Designing a Nanobody Against an mRNA Interferase

How do you cover a protein surface where oily side chains sit right beside charged ones? Burying the oily groups is usually favorable, but a charge stripped of its water needs a partner in return. That is the problem posed by our site, a set of strands and loops on an mRNA interferase from Bdellovibrionales.

Here is the target sequence: MAAILRGQVYFCDLEPTKGREQAGIRPVLIISQEFYNTPSGTVIAMALTSKEPKVSYPLTHEIKSLKLPKRSWVKISQIRILDSQRLSKCLGQLDVAEVNKIVLGLSKLIT

And here is our starting binder, a nanobody of 113 residues: DVQLQASGGGSVQAGGSLRLSCVASQNISDFMIMGWYRQVPGSQRERVALIWGGVTDLAGSVEGRFTISRDNAKNSIYLQMNNLKPEDSAVYYCRASDDGIYWGQGTQVTVSS

All structures here, and all verdicts on whether binding rises, falls or holds, are computed rather than measured. Residues are numbered sequentially along each chain, without an antibody numbering scheme. Each mutant is made from the best design so far, which I call the parent sequence.

We begin with D99E in the binder's CDR3 loop, where the aspartate forms salt bridges with target R26 and K51. After D99E, the binder is predicted to show about the same affinity as the parent sequence. The glutamate bridges to target R26 and K75, hydrogen bonds to T49 and rests against K51, while binder R95 loses its salt bridge to target D13. The gains and losses may simply cancel, and we keep D99.

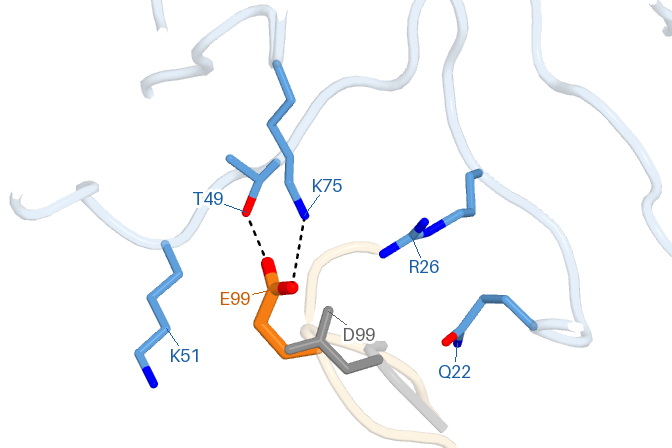
D99E beside target Q22, R26, T49, K51 and K75, with the old side chain in gray, the new one in orange and target residues in blue. The close-ups each come from a single predicted structure, whose polar contacts are dashed; a bond that most other predictions lack is treated as absent in the text.

Next comes L50V, at a framework leucine that lies against target F11 and I25. The likely effect is that binding gets weaker. Valine still reaches F11 but loses I25, and binder I33 and R95 give up contacts too. Presumably the shorter side chain cannot span this hydrophobic patch, so the leucine stays.

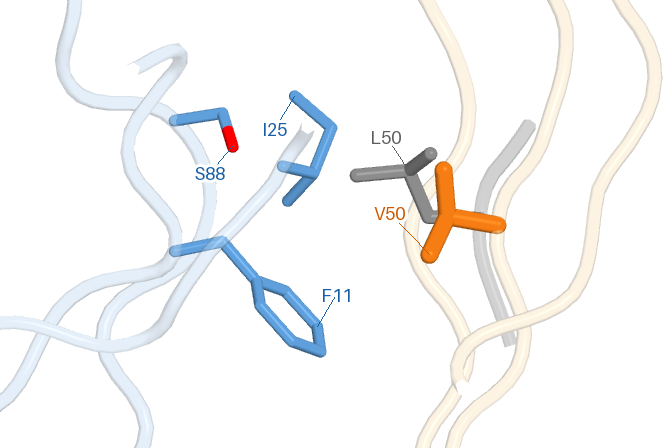
L50V, shown with target F11, I25 and S88.

In CDR2, V55L replaces a valine that touches target F11, P69 and K89. If this substitution were made, we would expect binding to be compromised. Leucine keeps P69 and picks up target L91, but lets go of F11 and K89. Its shape seems a poorer match, even though it is hydrophobic too.

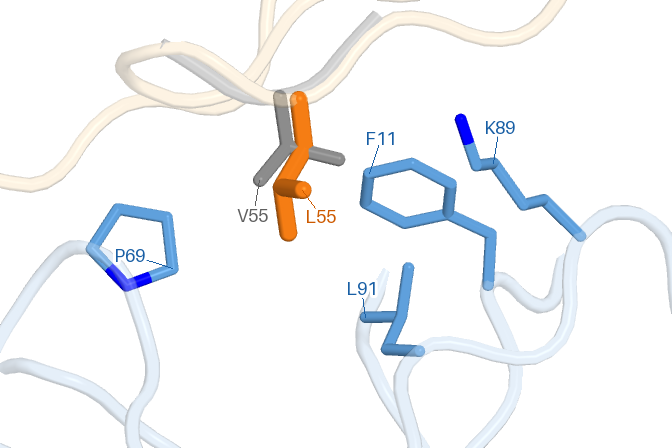
V55L among target F11, P69, K89 and L91.

One position along, T56G removes the side chain of a threonine whose backbone hydrogen bonds to target K89. For this mutant, the computed affinity declines. Glycine only grazes K89, and binder Y37 and R95 come away from target I25. Why should a backbone bond depend on a side chain? Glycine is unusually flexible, so it may hold the backbone in place less well.

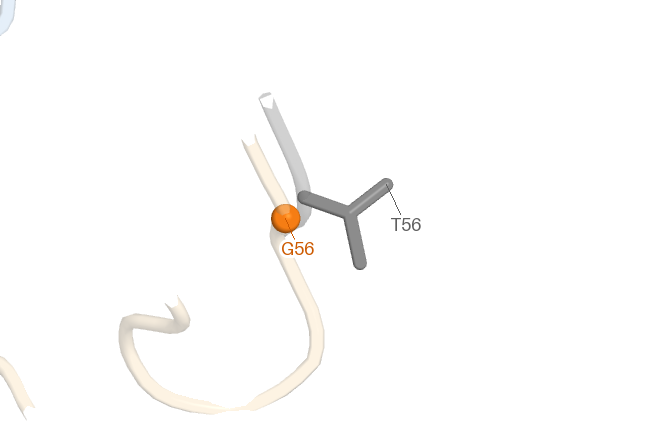
T56G, with no target residue near enough to be drawn.

Now take W52A, also in CDR2. The tryptophan lies across target F11, P27, L68, P69 and L91. For this mutant, the predicted strength of binding shrinks sharply. No reliable bound structure emerges, so we have no new contacts to inspect. The natural inference is that a methyl group cannot cover the nonpolar surface that the indole ring does.

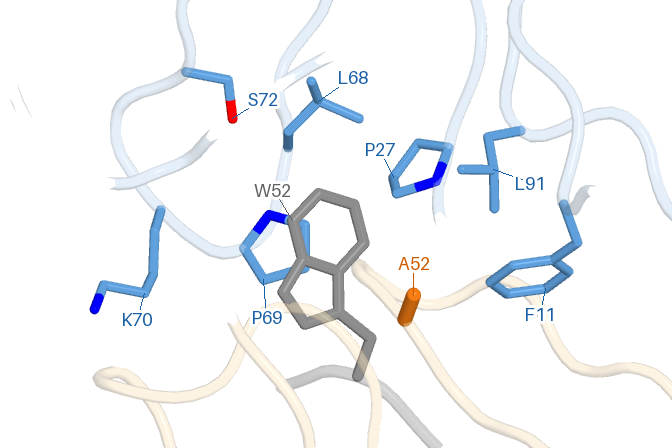
W52A, with target F11, P27, L68, P69, K70, S72 and L91.

Over in CDR1, F31W enlarges a phenylalanine that only brushes target S50 and K70. Modelled affinity after F31W stands below that of the parent sequence. The tryptophan does settle against K70, but binder S97 loses its hydrogen bond to the backbone of target I25, and binder R95 parts from target D13. Accommodating the larger ring may shift the binder enough to disturb CDR3.

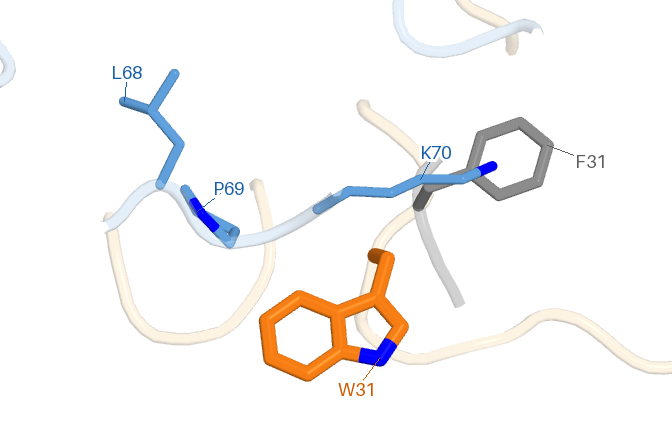
F31W near target L68, P69 and K70, with the old binder laid onto the new pose.

That brings us to S97V. This CDR3 serine both touches target I25 and hydrogen bonds to its backbone. After S97V, the binder is expected to lose affinity relative to the parent sequence. Valine leans on target R26 instead, and binder Y37 and R95 also lose touch with I25. The missing hydroxyl is a plausible cause, since a covered backbone group needs a polar partner.

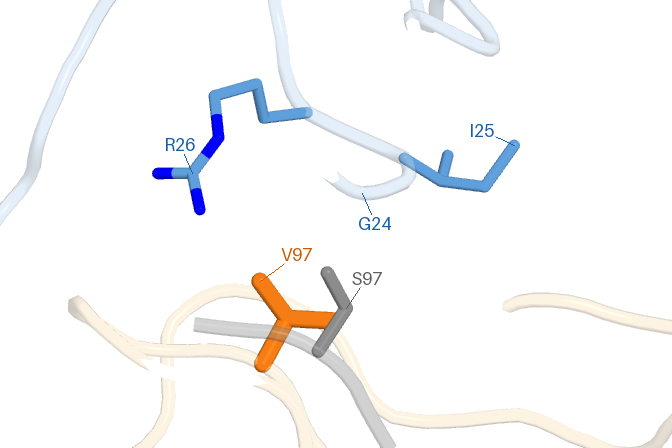
S97V alongside target G24, I25 and R26.

Back in CDR1, D30Y changes an aspartate that makes only glancing contact with target K70. The predicted effect is that binding gets much weaker, and the mutant cannot be placed on the target with confidence. So faint an original contact does not explain this. Perhaps the aromatic ring alters the loop's shape, but that is a guess.

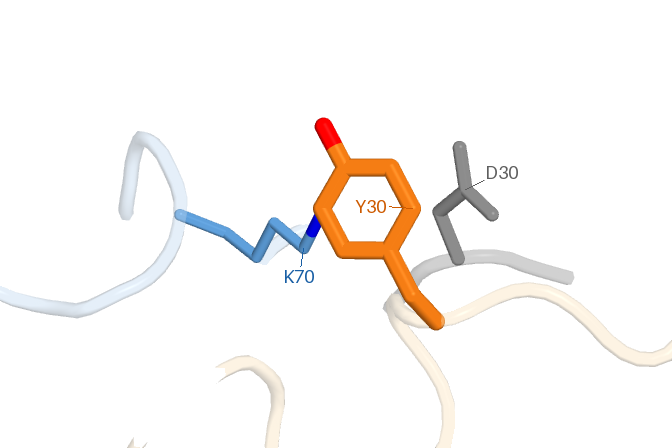
D30Y near target K70, with the mutant laid onto the earlier design's pose.

With W52Y, we put a different aromatic residue where the CDR2 tryptophan meets target F11, P27, L68, P69 and L91. If this substitution were made, binding would be expected to suffer severely. As with alanine, there is no trustworthy model of the complex. Aromatic character alone appears insufficient, and the patch probably needs the breadth of tryptophan's fused rings.

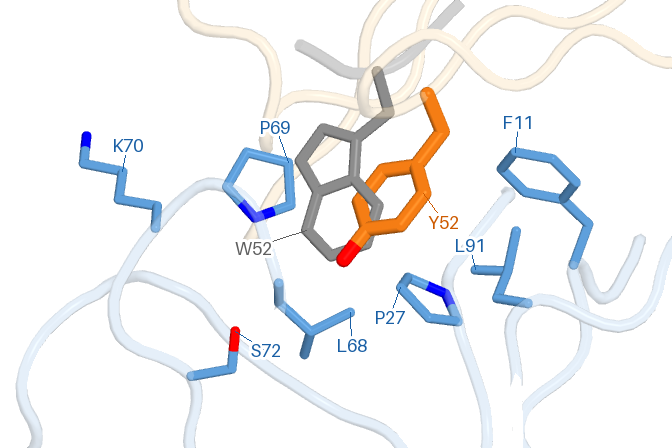
W52Y, with target F11, P27, L68, P69, K70, S72 and L91.

Consider V55I, at the CDR2 valine that sits against target F11, P69 and K89. For this mutant, the predicted affinity improves. Isoleucine retains those partners and adds target L91, while binder I101 picks up target A23. Unlike leucine, isoleucine branches at the beta carbon as valine does, so it probably preserves the original fit while reaching farther. V55I enters the parent sequence.

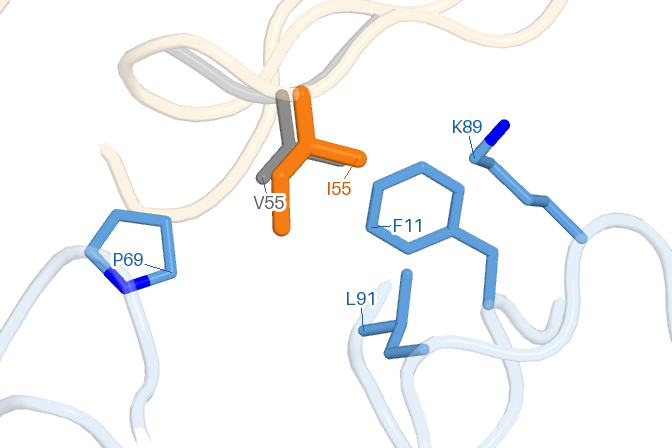
V55I among target F11, P69, K89 and L91.

On that background, I101D puts a charge in place of a CDR3 isoleucine that contacts target E15, A23 and G24. Computed affinity after I101D stands above that of the parent sequence. The aspartate rests on G24 and lies close to the like charge of E15, and binder D99 loses its salt bridge to target R26. These contacts do not account for the gain, though a polar residue may be more comfortable here if water can reach it. We carry I101D forward.

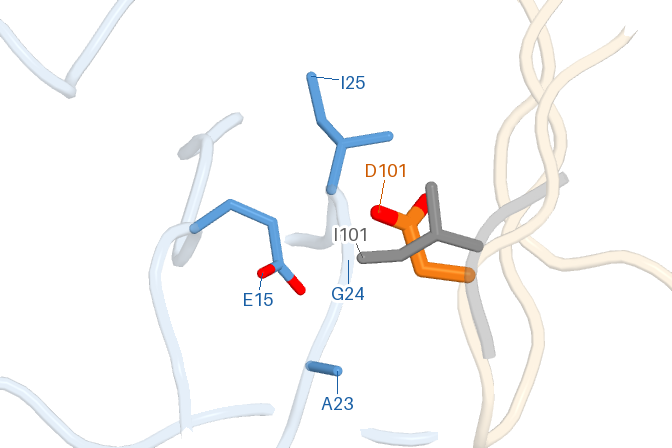
I101D beside target E15, A23, G24 and I25.

Then we have D57V in CDR2. The aspartate lies against target F11 and K89, and hydrogen bonds to target S88 and the backbone of K89. For this mutant, the modelled strength of binding shrinks greatly. Valine still touches F11 and K89, but the hydrogen bonds vanish, as does the contact of binder R47 with S88. This suggests that the carboxylate anchors CDR2 in a way that packing cannot replace.

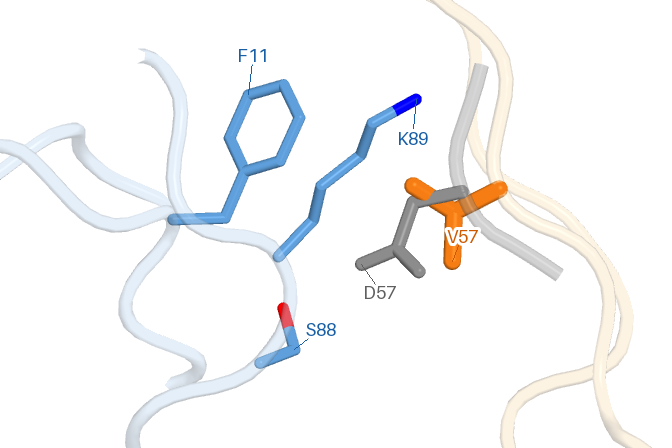
D57V, shown with target F11, S88 and K89.

In CDR1, I33R replaces an isoleucine nestled against target F11, I25, R26 and P27. After I33R, the binder is predicted to show a large loss in affinity relative to the parent sequence. The calculation finds no convincing bound arrangement. Arginine is probably too long for this space, and it would bring a positive charge onto nonpolar residues and close to target R26.

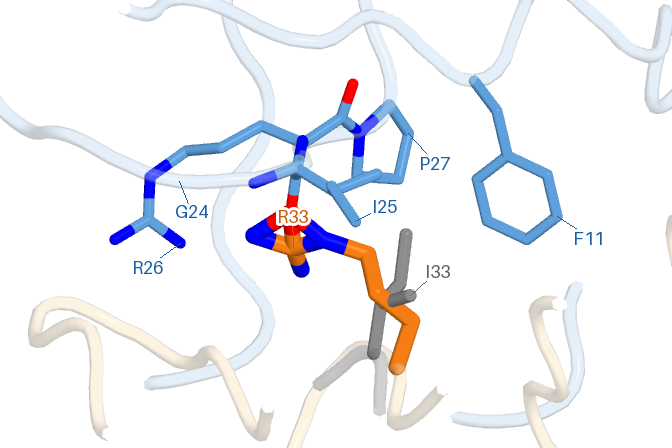
I33R among target F11, G24, I25, R26 and P27.

D30L returns us to the CDR1 aspartate that skims target K70. The likely effect is that binding gets neither stronger nor weaker. Leucine hardly touches K70 either, although CDR3 gains contacts with target Q22, R26 and K51. The charge at binder position 30 thus seems dispensable, and the earlier loss probably reflects something particular to tyrosine. With no clear gain, we keep D30.

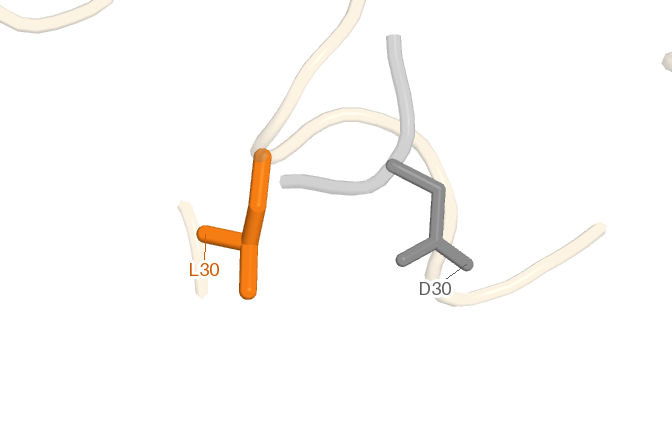
D30L, with the old binder laid onto the new pose and no target residue near enough to be drawn.

Now I33V trims the CDR1 isoleucine that meets target F11, I25, R26 and P27. If this substitution were made, we would expect binding to be improved. Valine holds on to F11 and I25 while releasing R26 and P27, and binder D99 comes to rest on target K51. A compact hydrophobic residue may let the neighboring loops seat more easily, which would also fit the arginine result. I33V joins the parent sequence.

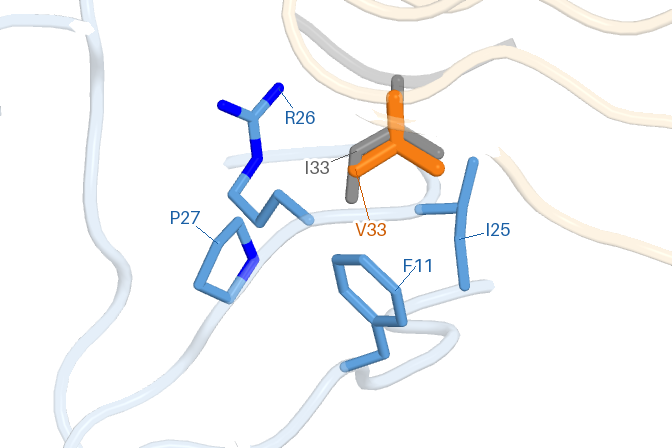
I33V among target F11, I25, R26 and P27.

In CDR3, R95Y replaces the arginine that forms a salt bridge with target D13 and lies along target I25. For this mutant, the computed affinity declines steeply. Tyrosine touches I25 and hydrogen bonds to its backbone, but the salt bridge is gone, and so is the packing of binder S97 against I25 and of binder D101 against target G24. Removing the positive charge near target D13 and E15 probably matters. Since D99E loses the same bridge at no net cost, looser CDR3 packing may contribute as well. We keep R95.

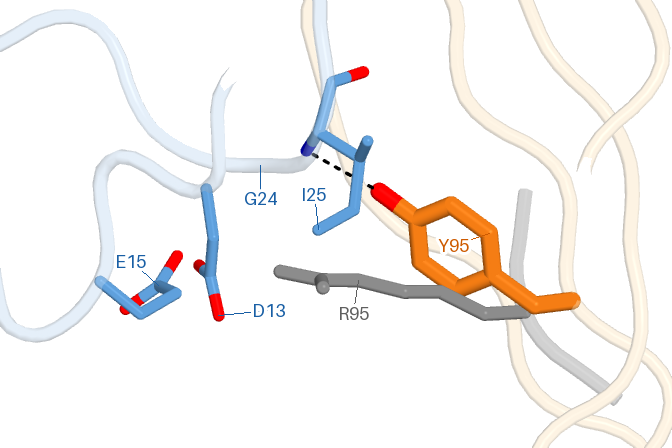
R95Y beside target D13, E15, G24 and I25.

The best design overall therefore carries V55I, I101D and I33V, and it is predicted to bind far better than the starting nanobody.

Here is its sequence: DVQLQASGGGSVQAGGSLRLSCVASQNISDFMVMGWYRQVPGSQRERVALIWGGITDLAGSVEGRFTISRDNAKNSIYLQMNNLKPEDSAVYYCRASDDGDYWGQGTQVTVSS

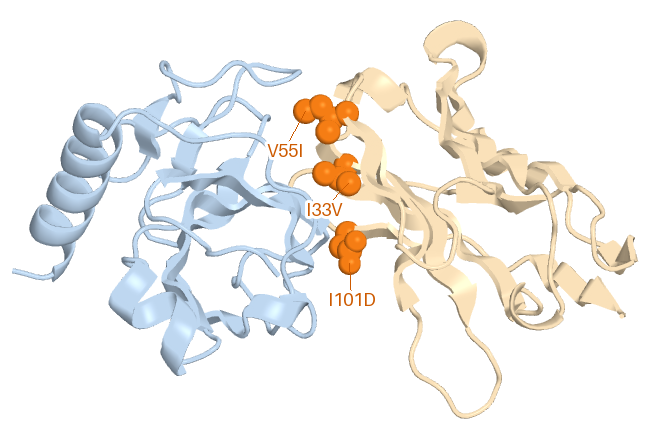
The whole final complex, with the target in pale blue, the binder in pale orange and the side chains that differ from the start as orange spheres.

So what does this target want from a binder? The predictions favor a closely fitted hydrophobic center over target F11, I25, P69 and L91. On the binder, that means a broad tryptophan at 52, a leucine at 50 long enough to reach across the patch, a beta-branched isoleucine at 55 and a compact valine at 33.

Around that center, they favor specific polar partners: binder D57 for target S88 and the K89 backbone, binder S97 for the backbone of target I25, and binder R95 facing target D13. Aspartate is preferred to isoleucine at binder position 101, for reasons the contacts leave open. There is some latitude at 99, where either acidic residue serves, and at 30, where leucine does about as well as aspartate.

The predictions argue against shrinking binder residues 50 or 52, putting leucine at 55 or glycine at 56, and trading the polar groups at 57 and 97 for valine. They also disfavor arginine at 33, tyrosine at 30 or 95, and tryptophan at 31. In these models, extra hydrophobic bulk helps only where its shape fits and the surrounding polar bonds survive.